# Nanobody variants against a Gemmatimonadota HMA domain-containing protein

The target was an HMA domain-containing protein from Gemmatimonadota.

Target sequence: MGKAGTTILCPMRTTASISGMTCAHCVRAVFTSLAGVEGIHRADVSIGRAVIEHDGTVTPEEIRDAIKVAGYDVKDIKIDGRTLPIVP

Starting nanobody, numbered sequentially along the chain: QVQLVESGGGLVQPGGSLRLSCAASGFTFSSYFMTWVRQAPGKGPEWIADIAPNGVSNRDDSTKGRFTISRDNAKNTLYLQMTSLKPEDTALYYCTARKYRPGGSPDEADYRGPGTQVTVSS

Modelled complex:
């Protein structure tokens, strides 16, 4: 199911801690897979970590699955998005 | 015939700014991941930033936000905005293009430009 019909424009920042990332190749592989997730508009990936900016429609499960496709496991996911009165 | 042609390099003073362009032709630019890479004399290539077909981007932490990658798919052009330039940024800057391949290596480029020289005088 795509994200059609979702109009929530609540910018969110989700941070994933990633095990097994040891090199620049790993970083770029994770970025490539995350870029395929609908709703993500920025992905800052570094060794052991991804900071993902999205429109509020991207779930932790989608992020974990994308990182697993690149070959890595997520240790922890933290949502640092705006917690203003517009809470889903 | 595939072409990637970089421009916008030159000699600039420390603290200055440059905007590099990479003009693409001969392939469907809008479906490719694009990358800026730099290489200083005697050093290996250094990845600067990646950008996906839809504009999602990633950049190396070493530039500390001084460099911004962007693309204009309507103009088949990739950009690198460079600010607060330092002598250590002196290098040949080139762009690469790659198609997404599940499980593929992001280090494998399908196409690569000849590059544009950036020289930051001390």
């Amino acid at each position: 199911m795509g994200k059609a019909g979702t109009t929530i424009l609540c910018p969110m920042r989700t941070t994933a801690s990633i095990s097994g990332m040891t090199c620049a190749h790993c970083v770029r592989a994770v970025f490539t897979s995350l870029a395929g997730v609908e709703g993500i508009h920025r992905a800052d990936v570094s060794i052991g970590r991804a900071v993902i900016e999205h429109d509020g429609t991207v779930t932790p499960e989608e992020i974990r699955d994308a990182i697993k496709v690149a070959g890595y496991d997520v240790k922890d996911i933290k949502i640092d998005g705006r917690t203003l009165p517009i809470v889903p | 015939q595939v072409q990637l042609v970089e421009s916008g390099g030159g000699l600039v003073q420390p603290g200055g700014s440059l905007r590099l362009s990479c003009a693409a032709s001969g392939f469907t630019f809008s479906s490719y991941f694009m990358t800026w890479v730099r290489q200083a004399p005697g050093k290996g290539p250094e990845w600067i930033a990646d950008i996906a077909p839809n504009g999602v981007s990633n950049r190396d932490d070493s530039t500390k936000g001084r460099f911004t990658i962007s693309r204009d798919n309507a103009k088949n052009t990739l950009y690198l905005q460079m600010t607060s330039l330092k002598p250590e940024d002196t290098a040949l800057y080139y762009c690469t293009a790659r198609k997404y391949r599940p499980g593929g290596s992001p280090d494998e480029a399908d196409y690569r430009g000849p590059g544009t020289q950036v020289t930051v005088s001390s």

All structures and binding outcomes described here were predicted by computation, and none was measured.

## 1. I51Y

After I51Y, the binder was predicted to hold the target more loosely than the starting design, which remained the incumbent, or best design so far. I51 in CDR2 only grazed target F31, and the mutant could not be placed reliably on the target. So marginal a contact did not explain the loss, although the larger ring may have disturbed the loop.

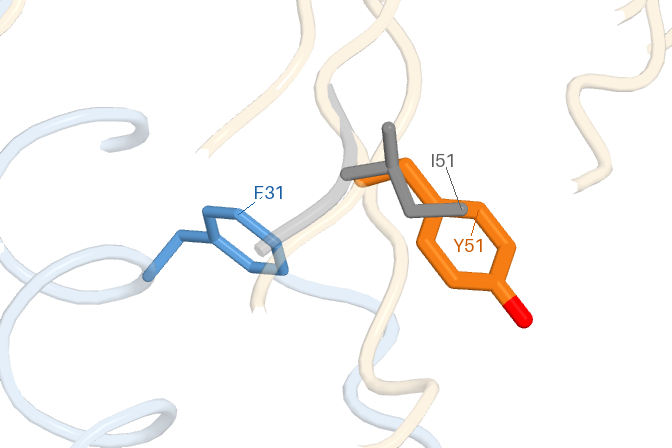
I51Y near target F31, with the old side chain in gray, the new one in orange and the target residue in blue. Each close-up shows one of several predicted models, with close polar atoms joined by dashes; the text counts only contacts that most of the models share.

## 2. N58R

Predicted affinity following N58R was maintained, and the incumbent was kept. N58 in CDR2 lay against target F31 and V45 and hydrogen-bonded to the V45 backbone. Arginine kept F31 but exchanged V45 for packing against the like-charged target R28. The new packing may have offset the repulsion and the lost bond.

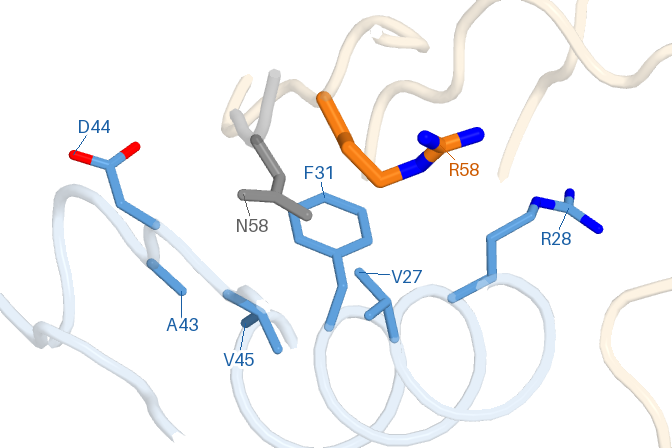
N58R with target R28, F31, V45 and neighboring residues.

## 3. S57R

The modelled effect of S57R on binding was neutral, and it was not adopted. S57 in CDR2 skirted target F31, R42, A43 and D44. Arginine brought a positive charge near target R42 at no evident cost, perhaps because a peripheral side chain can remain solvated.

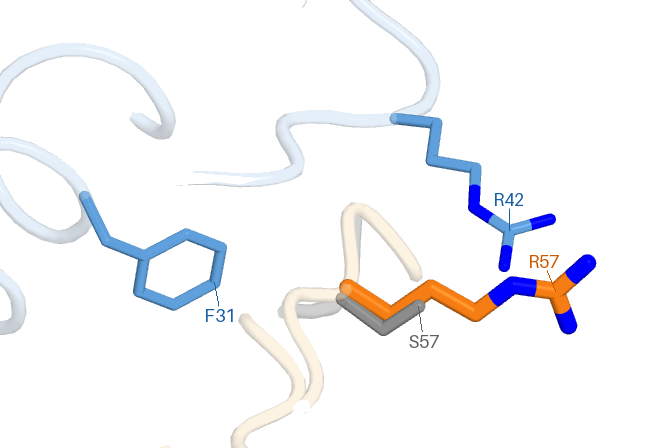
S57R beside target F31 and R42.

## 4. R59Q+Y100T

Mutant R59Q+Y100T matched the incumbent in predicted affinity and was set aside. In CDR2, glutamine removed a like charge near target R42 and only brushed R42 and D44. In CDR3, threonine gave up the packing of Y100 on target T32. Binder framework residue K64 also gained a salt bridge to target D44. Gains and losses may have cancelled, but neither mutation was examined alone.

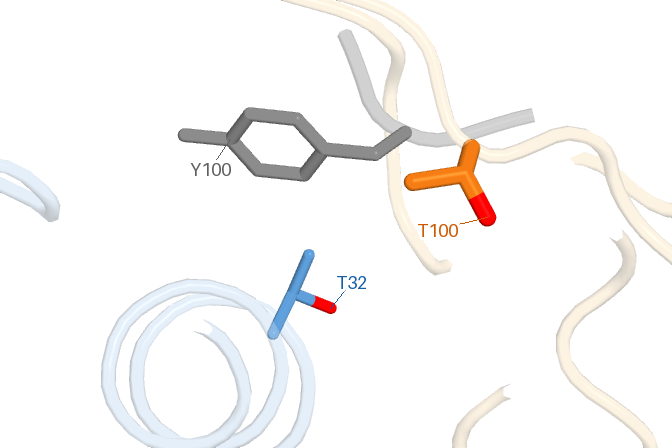
Y100T beside target T32.

## 5. S105T+P106H

After S105T+P106H, the binder was expected to hold on about as tightly as the incumbent, which was retained. In CDR3, S105 had hydrogen-bonded to target H25, while P106 rested on target H25, R28 and A29 and bonded to R28 through its backbone. Both replacements made only glancing contact with target A29. The contacts did not explain why these losses were tolerated.

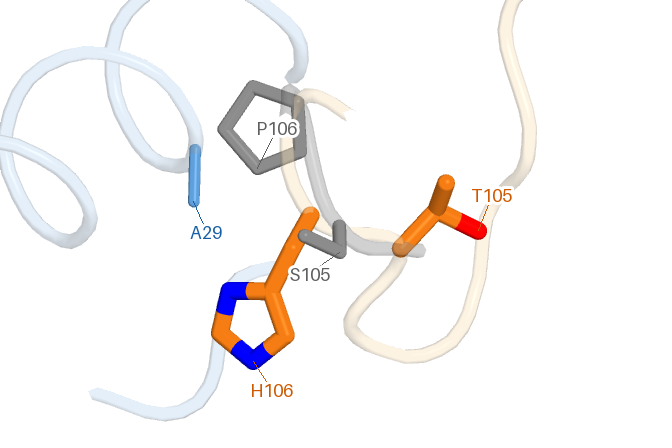
S105T+P106H near target A29, with the old binder laid onto the new pose.

## 6. R59Y

Computed affinity increased following R59Y, and this mutant became the incumbent. R59 had placed a positive charge close to target R42, whereas tyrosine made no persistent target contact. Relief of repulsion plausibly contributed. Glutamine had also removed that charge without a net gain, so either Y100T masked the benefit or tyrosine offered something further, such as support for the binder's local structure.

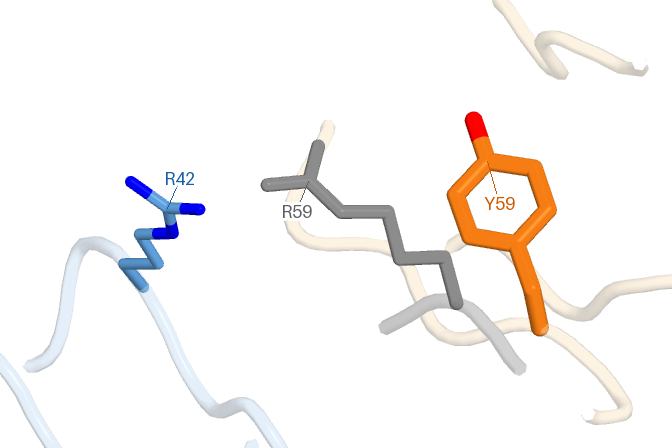
R59Y with target R42.

## 7. P106F

The predicted effect of P106F was strongly detrimental, and proline was kept. P106 had fitted against target H25, R28 and A29, but the mutant yielded no dependable binding pose. A bulky ring lacking proline's backbone constraint may have fitted this helical surface poorly. Size alone was an incomplete explanation, since histidine had been tolerated alongside S105T.

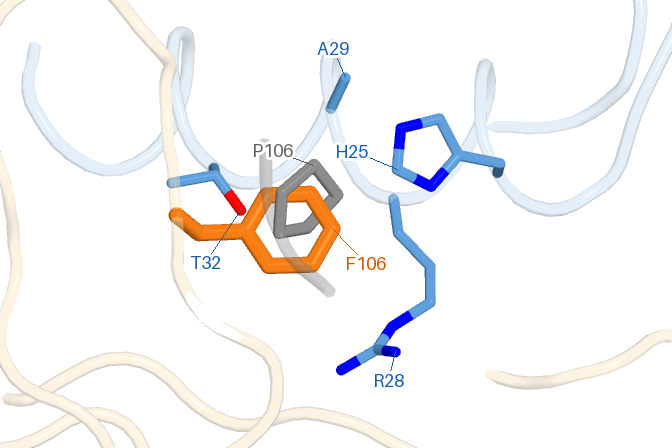
P106F with target H25, R28, A29 and T32.

## 8. S57L+P106Q

Mutant S57L+P106Q fell far below the incumbent in predicted affinity and was discarded. S57 had lightly touched target F31 and A43, while P106 supplied packing and a backbone hydrogen bond to target R28. The new complex could not be modelled with confidence. The P106F result made loss of proline the likelier cause, but a contribution from leucine could not be excluded.

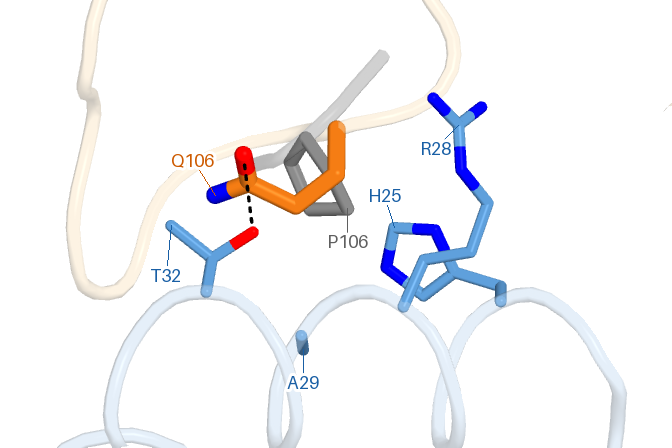
P106Q with target H25, R28, A29 and T32.

## 9. S57Q+D107Q

After S57Q+D107Q, the binder was predicted to hold on far more loosely, and the incumbent stood. S57 was peripheral, whereas D107 in CDR3 formed a hydrogen bond to target H25 and a salt bridge to target R28. No reliable pose emerged for the mutant. Glutamine is longer than aspartate and uncharged, so loss of the salt bridge was a plausible cause, though the mutations were not separated.

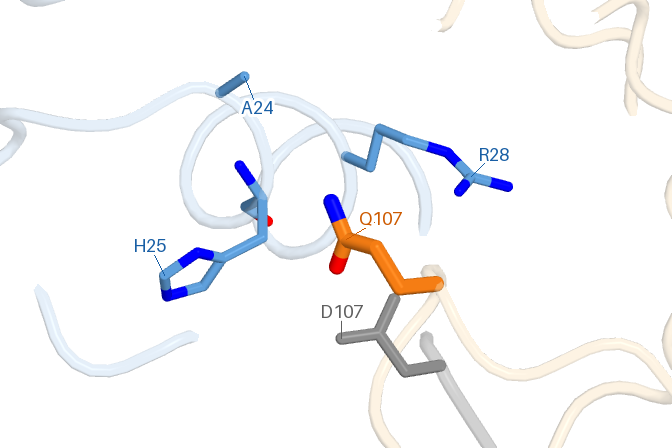
D107Q with target A24, H25 and R28.

## 10. S105D

Predicted affinity rose following S105D, which joined R59Y in the incumbent. Both serine and aspartate made only slight contact with target H25 in this comparison, so direct contacts did not account for the gain. An additional negative charge in CDR3 may have complemented the patch formed by target H25 and the positively charged R28.

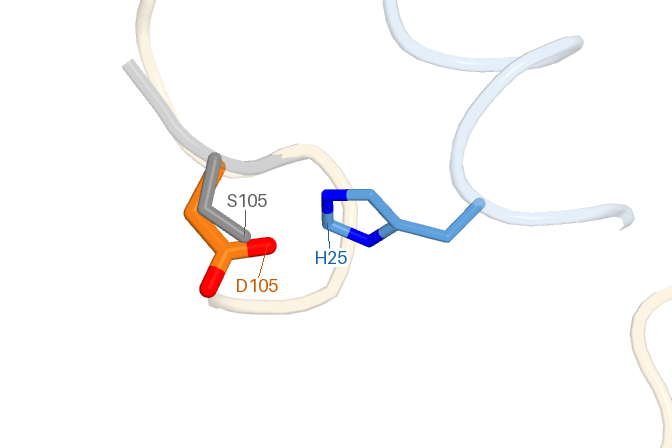
S105D beside target H25.

## 11. P106F on the R59Y+S105D background

The computed effect of P106F on this background was severely detrimental, and it was rejected. Proline's contacts with target H25, R28 and A29 again gave way to an uncertain pose. The neighboring aspartate evidently did not make phenylalanine acceptable.

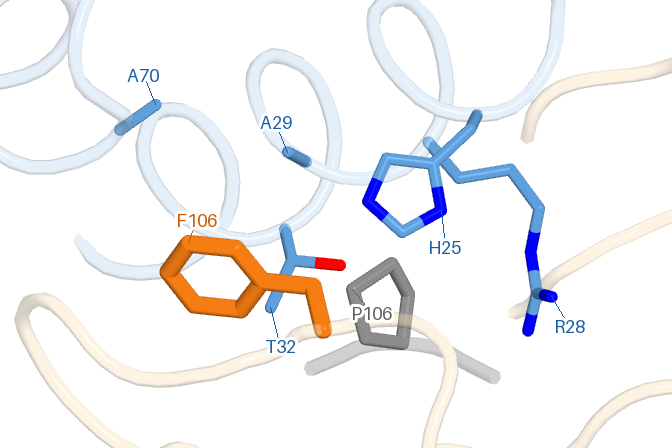
P106F with target H25, R28, A29, T32 and A70.

## 12. V56L+Y100F

Mutant V56L+Y100F exceeded the incumbent in predicted affinity, and both mutations were carried forward. V56 in CDR2 had contacted target F31, H41 and R42; the longer leucine kept these and also reached A35 and I40. In CDR3, Y100 had lain against target T32 and G36, and phenylalanine, lacking the hydroxyl, retained only T32. Fuller coverage of a largely nonpolar patch by leucine was a reasonable interpretation, but the gain could not be assigned to either mutation.

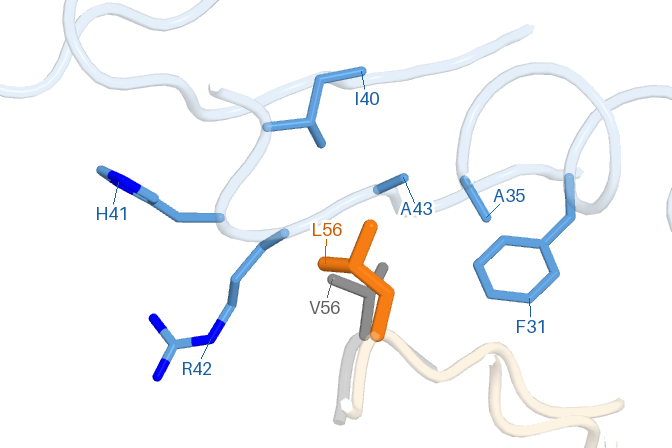
V56L among target F31, A35, I40, H41, R42 and A43.

## 13. N54G

After N54G, the modelled binder held on about as tightly as the incumbent and did not replace it. N54 in CDR2 scarcely reached target A35, and glycine made no lasting contact. The asparagine side chain therefore appeared to contribute little.

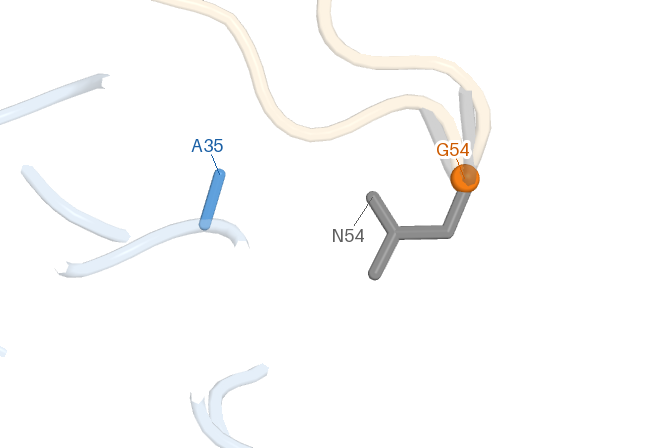
N54G near target A35.

## 14. R98H

Expected affinity decreased following R98H, so arginine was retained. R98 in CDR3 hydrogen-bonded to target T32 despite lying near the like-charged target R28. The shorter histidine only skimmed both residues. The reach and hydrogen bond of arginine were apparently worth more than any relief of repulsion.

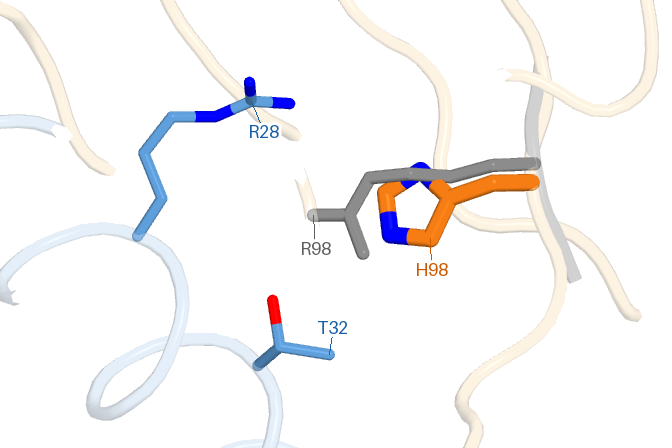
R98H with target R28 and T32.

## 15. G103I

The effect of G103I on predicted binding was highly unfavorable, leaving the incumbent unchanged. G103 in CDR3 had made marginal contact with target V69. In the mutant the pose shifted, with isoleucine lying against target F31, L34, A35, I40 and H41 and forming a backbone-to-backbone hydrogen bond with H41. Binder D105 lost the hydrogen bond and packing that it made with target H25 in the incumbent. Isoleucine occupied much of the patch previously covered by binder L56, suggesting that its new contacts came at the expense of a better overall arrangement.

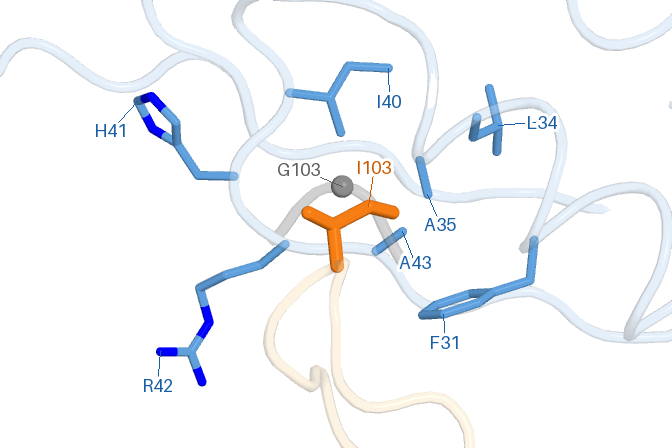
G103I with target F31, L34, A35, I40 and H41, with the old binder laid onto the new pose.

## 16. P106D

Mutant P106D had much lower predicted affinity than the incumbent and was not kept. Aspartate still packed against target R28 but lost proline's backbone bond to it and the contacts with target H25 and A29. Binder D107 gained packing on H25, while binder D105 lost both its packing and its hydrogen bond there. Local shape seemed to matter more at this position than another negative charge near R28.

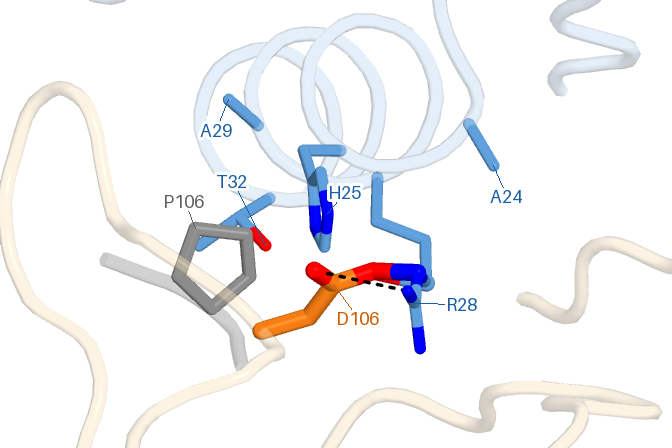
P106D with target A24, H25, R28, A29 and T32.

## Final design and interface preferences

The best design was mutant 12, carrying V56L+R59Y+Y100F+S105D relative to the start. It was predicted to bind far better than the starting design, and its interface was modelled with confidence.

Final sequence: QVQLVESGGGLVQPGGSLRLSCAASGFTFSSYFMTWVRQAPGKGPEWIADIAPNGLSNYDDSTKGRFTISRDNAKNTLYLQMTSLKPEDTALYYCTARKFRPGGDPDEADYRGPGTQVTVSS

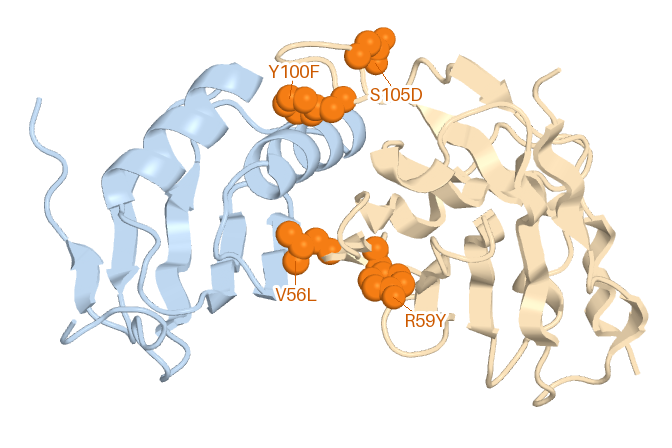
The final complex, with the target in pale blue, the binder in pale orange and side chains that differ from the start as orange spheres.

The predictions favored a binder that surrounded target R28 and H25 with acidic groups and close packing. Binder D50 and D107 formed salt bridges to R28, supported by a hydrogen bond from binder T35 and packing from W47. Binder D105 and D107 both hydrogen-bonded to H25, and proline was the safest residue between them.

The target surface around F31, T32 and A35 suited nonpolar side chains, with leucine at binder position 56 and aromatic rings at 33 and 100. Polar contacts completed the interface: binder N58 with the target V45 backbone, binder R98 with target T32, and binder K64 with target D44. Uncharged tyrosine was preferred to arginine at binder position 59, near target R42, while N54G, S57R and N58R were tolerated without benefit.

The predictions argued against phenylalanine or aspartate at binder position 106, histidine at 98, and a bulky hydrophobic residue such as isoleucine in place of G103. Glutamine at 106 or 107 was also suspect, although each was seen only in a double mutant. Added contacts and better charge matching appeared useful only where the existing fit of CDR3 against the target helix was preserved.